# Designing a nanobody against a Rap1a immunity protein domain

The target was a Rap1a immunity protein domain-containing protein from the Telluria group.

Target sequence: MLLSQREHDAARRRRCRRIGLLGGLSLACAGLHAAPYVYPFNTMTGADVVARLTVDPVTDSDFRERDRAHYYVAGIKDATQGSLWCFRRALLPHELNTEVAHALKQRHSAAALKANAAPLVLDELRRRYPCDGAGAAR

Starting nanobody, numbered sequentially along the chain: EVQLVESGGGLVQPGGSLRLSCVGSGRISSYYATGWYRQAPGQEPEFLARISSKGSTKYADSVKGRFTISRDLAKSTVYLQMDYLKPEDTAVYYCNAIGPFLPNQAWGQGTQVTVSS

The predicted pose of the binder on its target:
């Protein structure tokens, strides 16, 4: 049973205020805290990105899984372009994603591809499209 | 945006053949997977066949061996050859195109196929 941080904080404040005011219960503040989120959780592997972006899709499942992988890679690109890597080509979004997937397949063993996809994708983008100088996004 | 136009529907006797055409704007055969569906009145739409942008094909079991999907890249056209037609094949036939990522799907307006004596 998890509550938002604001709800947990509000509940703690009401109890503490009761002790210091006529409406309070006790000075002890009993907060409800969510368990720490352990990351990564339900991440995509390098192998998943490779498999979903390098096959020739024909079934409904193929298209669904391909699109999931495209959006995953797009999120990484959106968060990091211009600071960690600097894109200077005219490619369609899916073309760059597919380039990355093929490079991962070619440059990594099957065992290495079982790792979290995000660092693998980002490292490939940085290798292909380095920024010039200190953070030189153009 | 991809636009699709179906043609080739009509009235045919049982055992006959028809070839449906799906013409797309732009180079649909090179970038899109193109498929055929049909819907009879009061029925759910039924997947029939698809050809991927690279030429791989998939058929529904109900039509395998009777229907053949093919394409002409130069004309941006995908065909559905329908042989040994049965009264149960009577439906509106729709062409569908699925793009590489963005944009995603387009549908034609459909063409009627009627199989009766």
């Amino acid at each position: 049973m998890l509550l938002s941080q604001r709800e947990h904080d509000a509940a703690r404040r009401r109890r503490c205020r009761r002790i210091g005011l006529l409406g309070g219960l006790s000075l002890a503040c009993a907060g409800l805290h969510a368990a720490p989120y352990v990351y990564p959780f339900n991440t995509m592997t390098g192998a998943d990105v490779v498999a979903r972006l390098t096959v020739d899709p024909v079934t409904d499942s193929d298209f669904r899984e391909r699109d999931r992988a495209h959006y995953y890679v797009a999120g990484i690109k959106d968060a990091t372009q211009g600071s960690l890597w600097c894109f200077r080509r005219a490619l369609l979004p899916h073309e760059l994603n597919t380039e990355v997937a093929h490079a991962l397949k070619q440059r990594h063993s099957a065992a290495a591809l079982k790792a979290n996809a995000a660092p693998l994708v980002l490292d490939e983008l940085r290798r292909r499209y380095p920024c010039d100088g200190a953070g030189a996004a153009r | 945006e991809v636009q699709l136009v179906e043609s080739g529907g009509g009235l045919v006797q049982p055992g006959g053949s028809l070839r449906l055409s799906c013409v797309g704007s732009g180079r649909i055969s090179s970038y899109y997977a193109t498929g055929w569906y049909r819907q009879a009145p009061g029925q759910e739409p039924e997947f029939l066949a698809r050809i991927s942008s690279k030429g791989s094909t998939k058929y529904a079991d109900s039509v395998k061996g009777r229907f053949t999907i093919s394409r002409d890249l130069a004309k941006s056209t995908v065909y559905l050859q329908m042989d040994y037609l049965k009264p149960e094949d009577t439906a509106v036939y729709y062409c569908n195109a699925i793009g590489p990522f963005l944009p995603n799907q387009a549908w034609g307006q459909g063409t009627q196929v009627t199989v009766s004596s």

All structures and outcomes here are a computer model's predictions, not measurements.

## CDR3 and the target's helices

Trial 1 introduced P100T/L102F into the nanobody's CDR3, and the variant was predicted to bind more tightly. Thr100 kept proline's backbone hydrogen bond to the target's Arg66 but packed against its Pro57 instead of its His94. Leu102 had only grazed the target's Tyr71, whereas the larger Phe102 rested on His94. The binder's Pro103 also reached the target's Asp67, although Phe101 left His70 and Tyr71. The new aromatic contact may have helped, but neither replacement was tested alone. This variant became the parent sequence, the best design so far and the base for further edits.

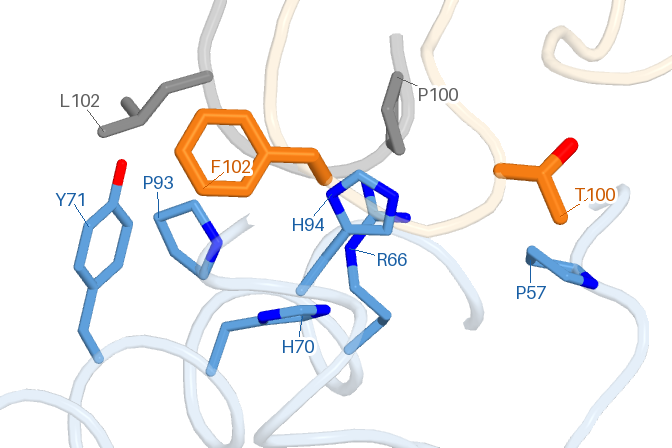
P100T/L102F, with old side chains in gray, new ones in orange and target residues, including Pro57, Arg66 and His94, in blue. These views use one predicted model apiece and draw its polar contacts as dashes; the description keeps to bonds found in a majority of the models.

Trial 2, Y32F/S53R/S56K/P103E, ranked higher than its parent. In CDR1, Tyr32 had made no stable contact, but Phe32 packed against the target's Phe63. In CDR2, Ser56 had hydrogen-bonded to the target's Asp56; Lys56 bonded to that residue's backbone and lay against it and Val58. Arg53, like serine, hardly touched the target, and Glu103 gave up most of proline's packing on Asp67, His70 and Tyr71, while the binder's Phe101 settled onto Asp67 and His70. Better cover of hydrophobic surface plausibly contributed. All four replacements were carried forward.

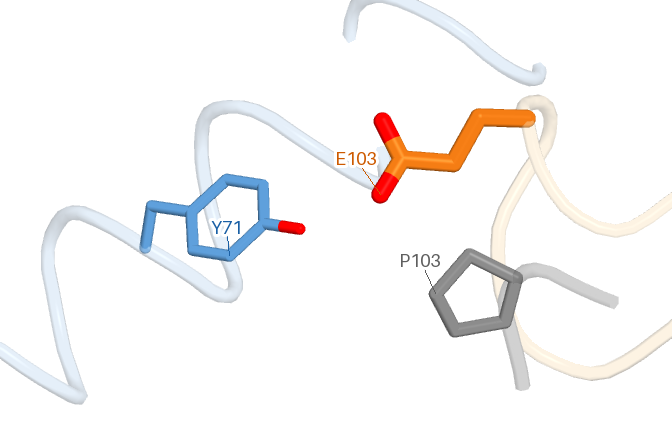
P103E near the target's Tyr71, with the old binder overlaid on the new pose.

## CDR2 and the target's Val58 to Asp60 stretch

With F32Q/R50L/R53G/K54N, trial 3 was strongly disfavored by the calculation. The model could not place this variant with confidence, so only the old contacts offered clues. In the parent sequence, the binder's Arg50 formed a salt bridge with the target's Asp60, hydrogen-bonded to the backbone of Val58 and packed against that valine. Leucine can supply neither polar interaction. The variant also altered Phe32, which lay on the target's Phe63, and Lys54, which lay on its Asp56, so the cause could not be singled out.

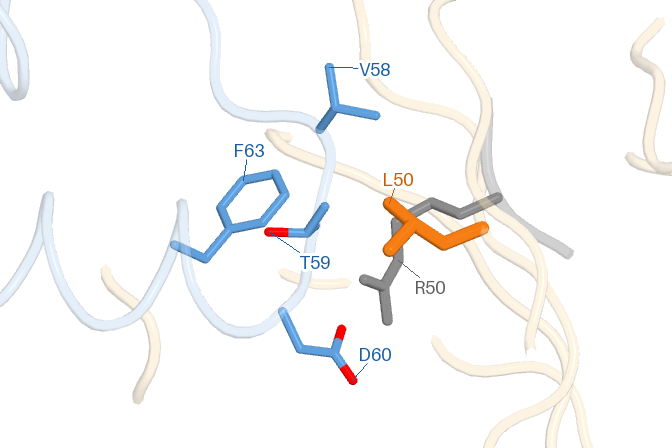
R50L beside the target's Val58, Thr59, Asp60 and Phe63.

Trial 4 combined R50K/K58R/I98V/F101L and was predicted to bind far more weakly. Although each replacement was conservative, no reliable pose emerged. Lysine keeps the charge at position 50 but lacks arginine's broad, flat array of hydrogen-bond donors. Valine and leucine offered less surface than Ile98, which had touched the target's Phe63, and Phe101, which had covered its Asp67, His70 and Tyr71. Several small losses may have added up.

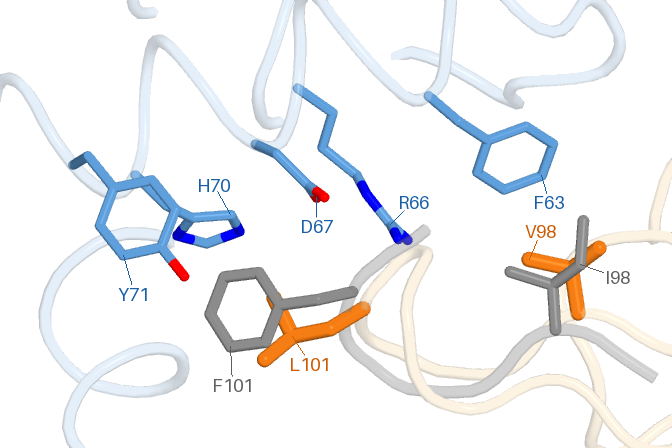
F101L and I98V near the target's Phe63, Asp67, His70 and Tyr71.

R50N, the only replacement in trial 5, ranked far lower. It too left the binding pose uncertain. Asparagine can form hydrogen bonds, but it is short and neutral, and probably could not span the target's Val58 backbone and Asp60 as arginine had. Losing the binder's Arg50 was therefore enough to undo the predicted complex, which could also account for trials 3 and 4.

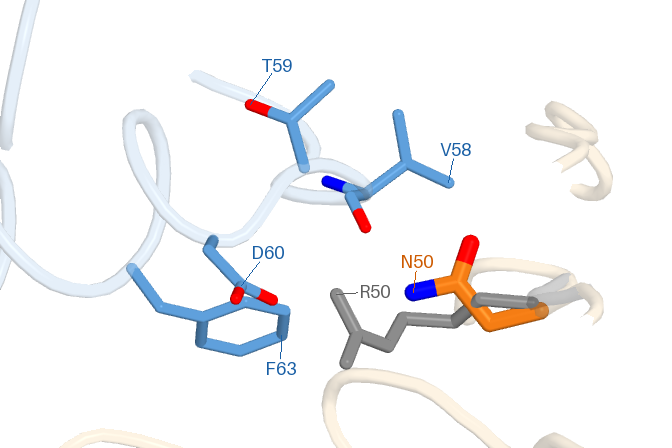
R50N overlaid on the earlier pose, beside the target's Val58 and Asp60.

## The loops around the target's Phe63 and Asp56

In trial 6, K58L/I98P/F102Y/E103R left the ranking essentially unchanged. The binder's Leu58 kept lysine's contact with the target's Thr59 and added Val58, while Pro98 stayed on Phe63 as isoleucine had. Phe102, which by now lay against the target's Asp60, Phe63 and Arg64 with a backbone hydrogen bond to Asp67, gave way to a tyrosine on His94. Arg103 found no stable partner, and Thr100 lost its bond to the target's Arg66. Gains and losses apparently balanced, and the parent sequence was retained.

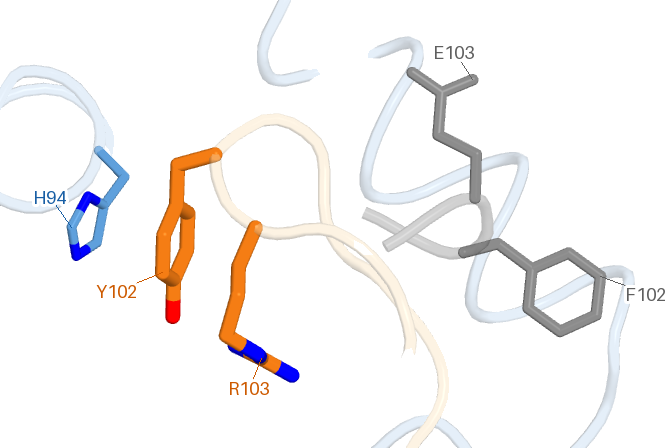
F102Y and E103R with the target's His94, the old binder overlaid on the new pose.

Trial 7 tested S52T/K54R/K56S/F102G, a set computed to be highly unfavorable. No trustworthy structure resulted. The binder's Ser52 had hydrogen-bonded to the target's Asp56 while lying against Val58, and threonine's extra methyl group may have crowded that spot. Glycine also removed the ring at 102 and could have loosened CDR3. Serine at 56 was a less likely cause, since the starting design had docked with it.

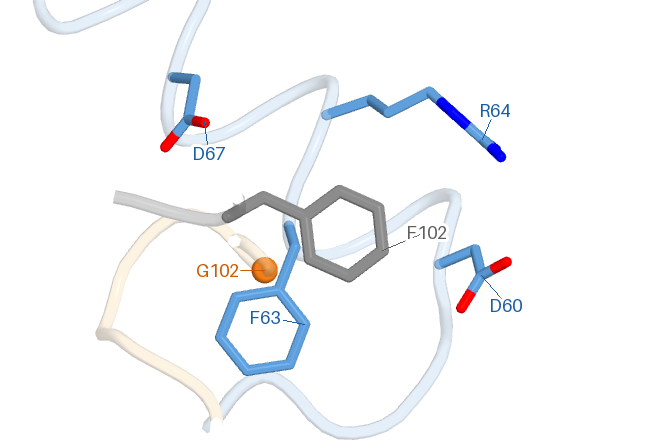
F102G overlaid on the earlier pose, near the target's Asp60, Phe63, Arg64 and Asp67.

Trial 8 made the single replacement S52K, and predicted binding was far worse. Again the model found no convincing placement. A lysine near the target's Asp56 might seem attractive, but serine had made its hydrogen bond at close range, tucked against Val58. The long side chain probably did not fit, suggesting that size mattered more here than complementary charge.

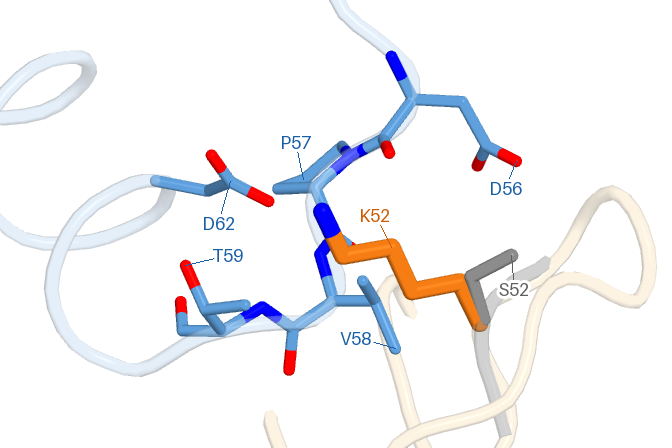
S52K overlaid on the earlier pose, beside the target's Asp56, Pro57 and Val58.

The calculation was roughly indifferent to R53S/K56S/G99L/T100G in trial 9. The binder's Ser56 hydrogen-bonded to the target's Asp56 in place of lysine's bond and packing. Positions 53 and 99 went from marginal contact to none that lasted. Gly100 no longer packed on the target's His94 but kept the bond to Arg66, which uses the backbone and needs no side chain. These positions seemed fairly tolerant, and the parent sequence stayed as it was.

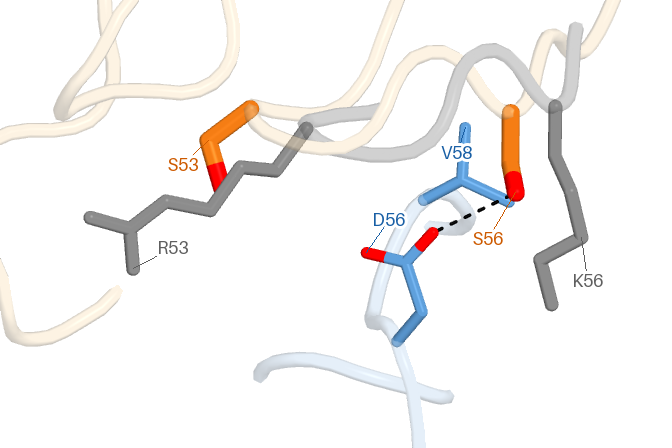
K56S and R53S near the target's Asp56 and Val58.

## The CDR3 tip and the target's Arg66 and His94

Trial 10 restored the starting residue with T100P, and the calculation favored it. Proline made the same contacts as threonine, a backbone hydrogen bond to the target's Arg66 and packing on His94, but the neighboring Phe101 now reached His94 as well. Proline's ring restricts the backbone and may have held the loop in a shape that presented Phe101 better. This also hinted that the gain in trial 1 had come from L102F, albeit in a different background. The variant became the parent sequence.

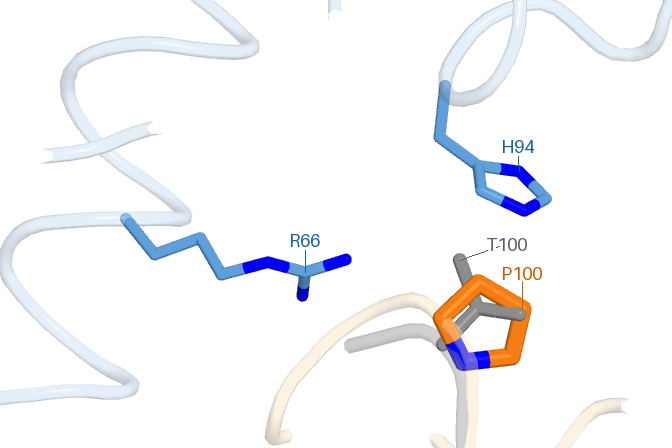
T100P beside the target's Arg66 and His94.

The trial 11 variant, G55F/F101V/F102Y/E103R, was predicted to bind more weakly. Phe101 had spread across the target's Asp67, His70, Tyr71 and His94, whereas Val101 touched only Asp67. Tyr102 kept the contact with Phe63 and the backbone bond to Asp67 but lost Asp60, and positions 55 and 103 remained peripheral. The smaller side chain at 101 was the likeliest cause, and the variant was dropped.

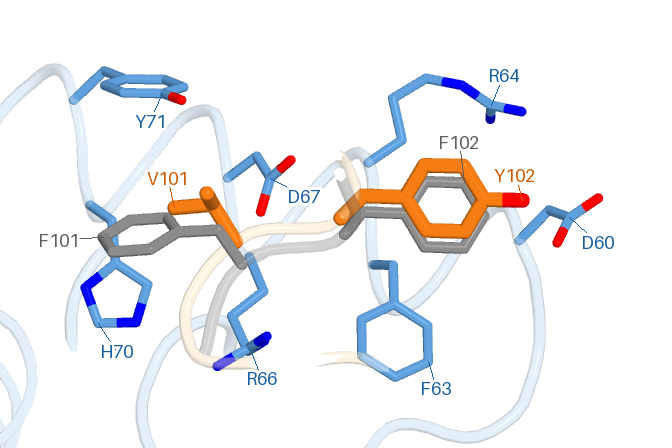
F101V and F102Y among the target's Phe63, Asp67, His70 and Tyr71.

A33S/G55A/K56S/F101W ranked much lower in trial 12. Trp101 packed on the target's Pro93 and His94, leaving Asp67, His70 and Tyr71, perhaps because the larger ring did not fit phenylalanine's site. Ser33 still met the target's Phe63, as alanine had, but Ala55 made no steady contact and Ser56 only brushed the target. The binder's Phe32 also came away from Phe63 and Arg66, and Arg50 lost its bond to the Val58 backbone, so the disturbance reached all three CDRs.

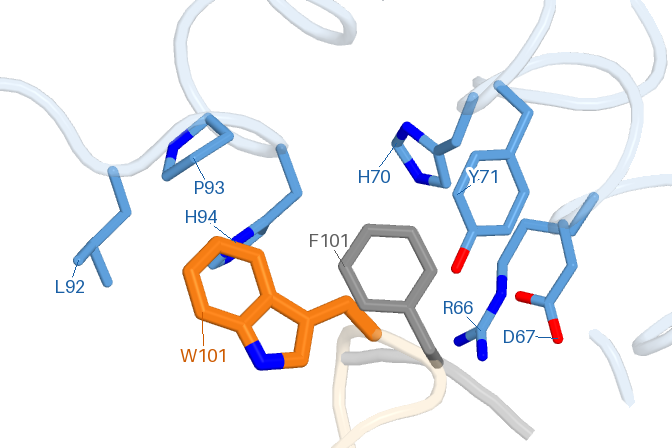
F101W near the target's His70, Tyr71, Pro93 and His94.

For trial 13 the replacements were F32Q/A33V/R50S/F102E, and the result was strongly unfavorable in the calculation. There was no dependable pose to inspect. Serine could not reproduce Arg50's salt bridge, which by analogy with trial 5 may have been reason enough. The variant also swapped both phenylalanines that touched the target's Phe63 for polar residues and enlarged Ala33 beside that ring.

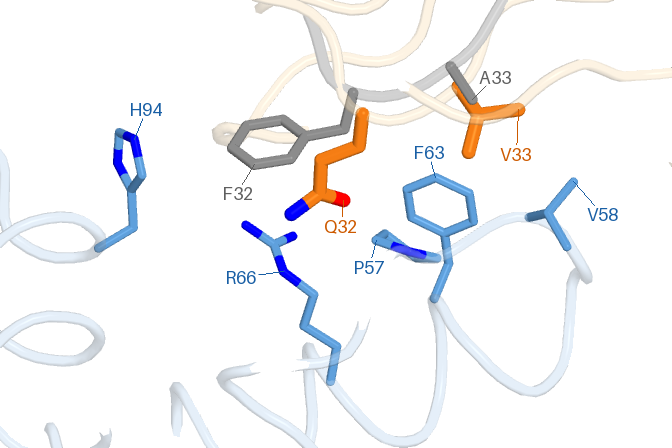
F32Q and A33V overlaid on the earlier pose, near the target's Phe63 and Arg66.

Trial 14, K54V/P100S, was predicted to bind much worse. Val54 still packed on the target's Asp56 but lacked the backbone hydrogen bond seen with lysine. Ser100 kept proline's contacts and even added a hydrogen bond to the target's His94, yet Phe101 lost its packing on that histidine. A more flexible CDR3 may have contributed, but these modest contact changes did not fully explain so large a drop.

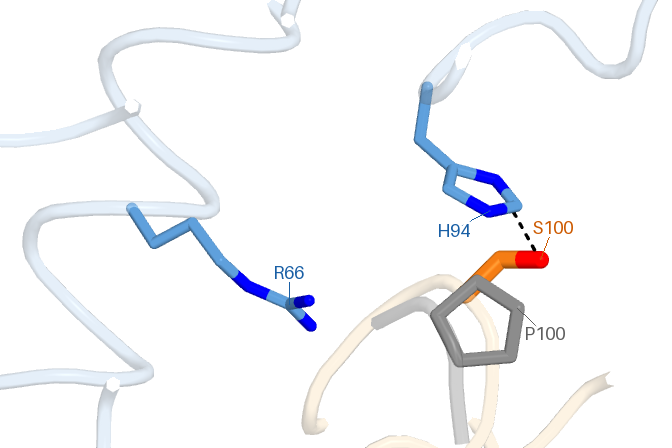
P100S beside the target's Arg66 and His94.

## Binder positions 52 and 102 and their neighbors

S52R/R53Q/I98T/F102L, in trial 15, was heavily disfavored by the calculation. The model gave no clear binding mode. Arginine put another long side chain where Ser52 had met the target's Asp56 and Val58, echoing trial 8, and Thr98 brought a polar group to the target's Phe63. Leu102 was less suspect, having been present in the starting design.

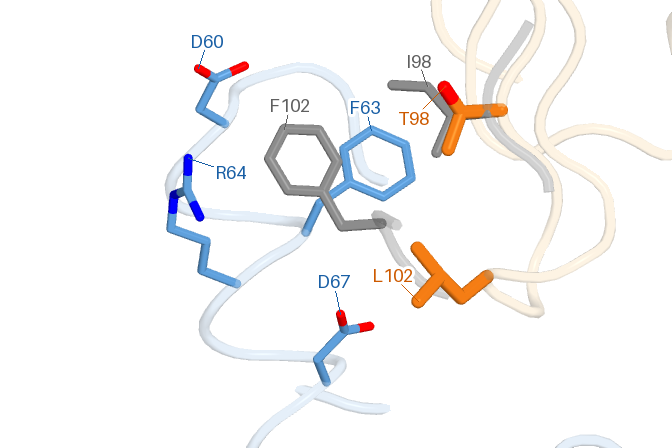
F102L and I98T overlaid on the earlier pose, near the target's Asp60, Phe63 and Asp67.

Trial 16 paired two replacements, S52G/P100R, and ranked far below the parent sequence. Gly52 lost serine's hydrogen bond to the target's Asp56 and only skimmed Pro57 and Val58, suggesting that smallness alone was not enough there. Arg100 preserved proline's contacts with the target's Arg66 and His94, but Phe101 again slipped off His94. Either replacement could have been responsible.

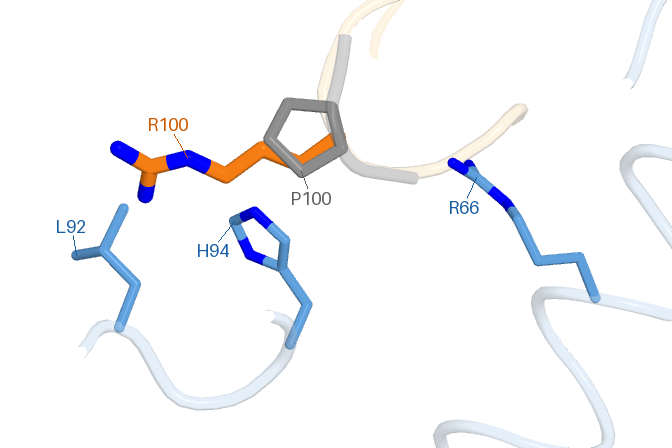
P100R near the target's Arg66, Leu92 and His94.

In trial 17, F102S was predicted to bind about as well as the parent sequence. Serine gave up the ring's packing on the target's Asp60 and Phe63, and Phe101 lost contact with Asp67. However, Ser102 kept the backbone bond to Asp67 and added a side-chain hydrogen bond to it, which may have compensated. An aromatic residue was thus not required at 102, though the replacement was not carried forward.

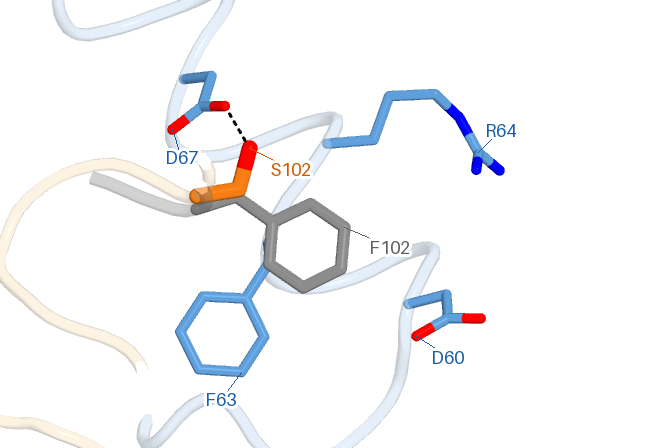
F102S near the target's Asp60, Phe63, Arg64 and Asp67.

Trial 18 brought together R50Y/S52G/P100A/F101W and was computed to be very unfavorable. The variant could not be docked with confidence. It removed the side chains that had bonded to the target's Asp60 and Asp56, along with the proline and phenylalanine that had packed on its His94. The loss of Arg50 alone might have sufficed.

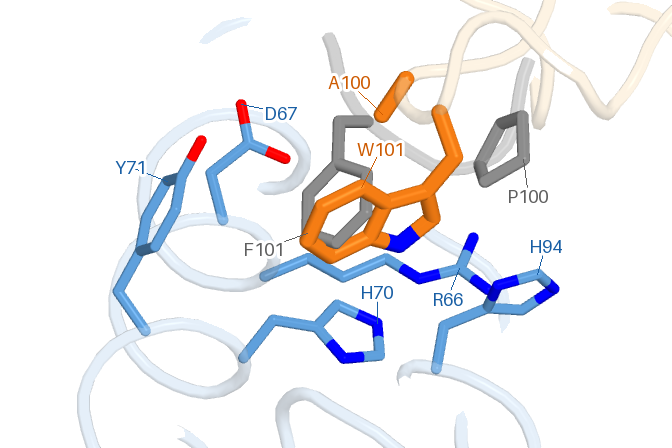
F101W and P100A near the target's Arg66, His70, Tyr71 and His94.

## What this target wants from a binder

The best design came from trial 10. It differed from the start by Y32F/S53R/S56K/L102F/P103E and was predicted to bind far more tightly, with a confidently modelled interface.

Final sequence: EVQLVESGGGLVQPGGSLRLSCVGSGRISSYFATGWYRQAPGQEPEFLARISRKGKTKYADSVKGRFTISRDLAKSTVYLQMDYLKPEDTAVYYCNAIGPFFENQAWGQGTQVTVSS

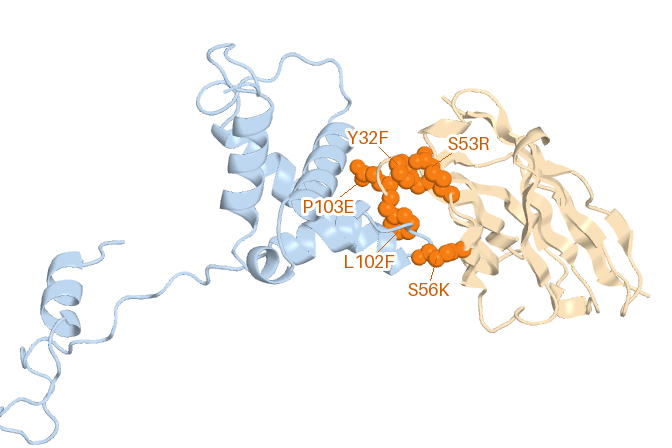
The final complex, with the target in pale blue, the binder in pale orange and side chains that differ from the start as orange spheres.

The predictions favored Arg50 in the binder, bridging the target's Asp60 and Val58 backbone, and the small hydroxyl side chain of Ser52 against its Asp56. Every variant altering either position ranked far lower, and single replacements confirmed the sensitivity of both. In CDR3, they favored a rigid Pro100 beside the target's Arg66 and His94, followed by Phe101 across Asp67, His70, Tyr71 and His94. Nonpolar residues at binder positions 32, 33 and 98 surrounded the target's Phe63, and Lys54 lay on its Asp56, although their individual contributions were not isolated.

Position 102 accepted either phenylalanine for packing or serine for hydrogen bonding, and binder positions 53, 56, 58, 99 and 103 appeared more forgiving. The calculations argued against shortening or neutralizing Arg50, enlarging Ser52 or removing its hydroxyl, and giving up Pro100. Less directly, they also argued against making Phe101 either smaller or larger.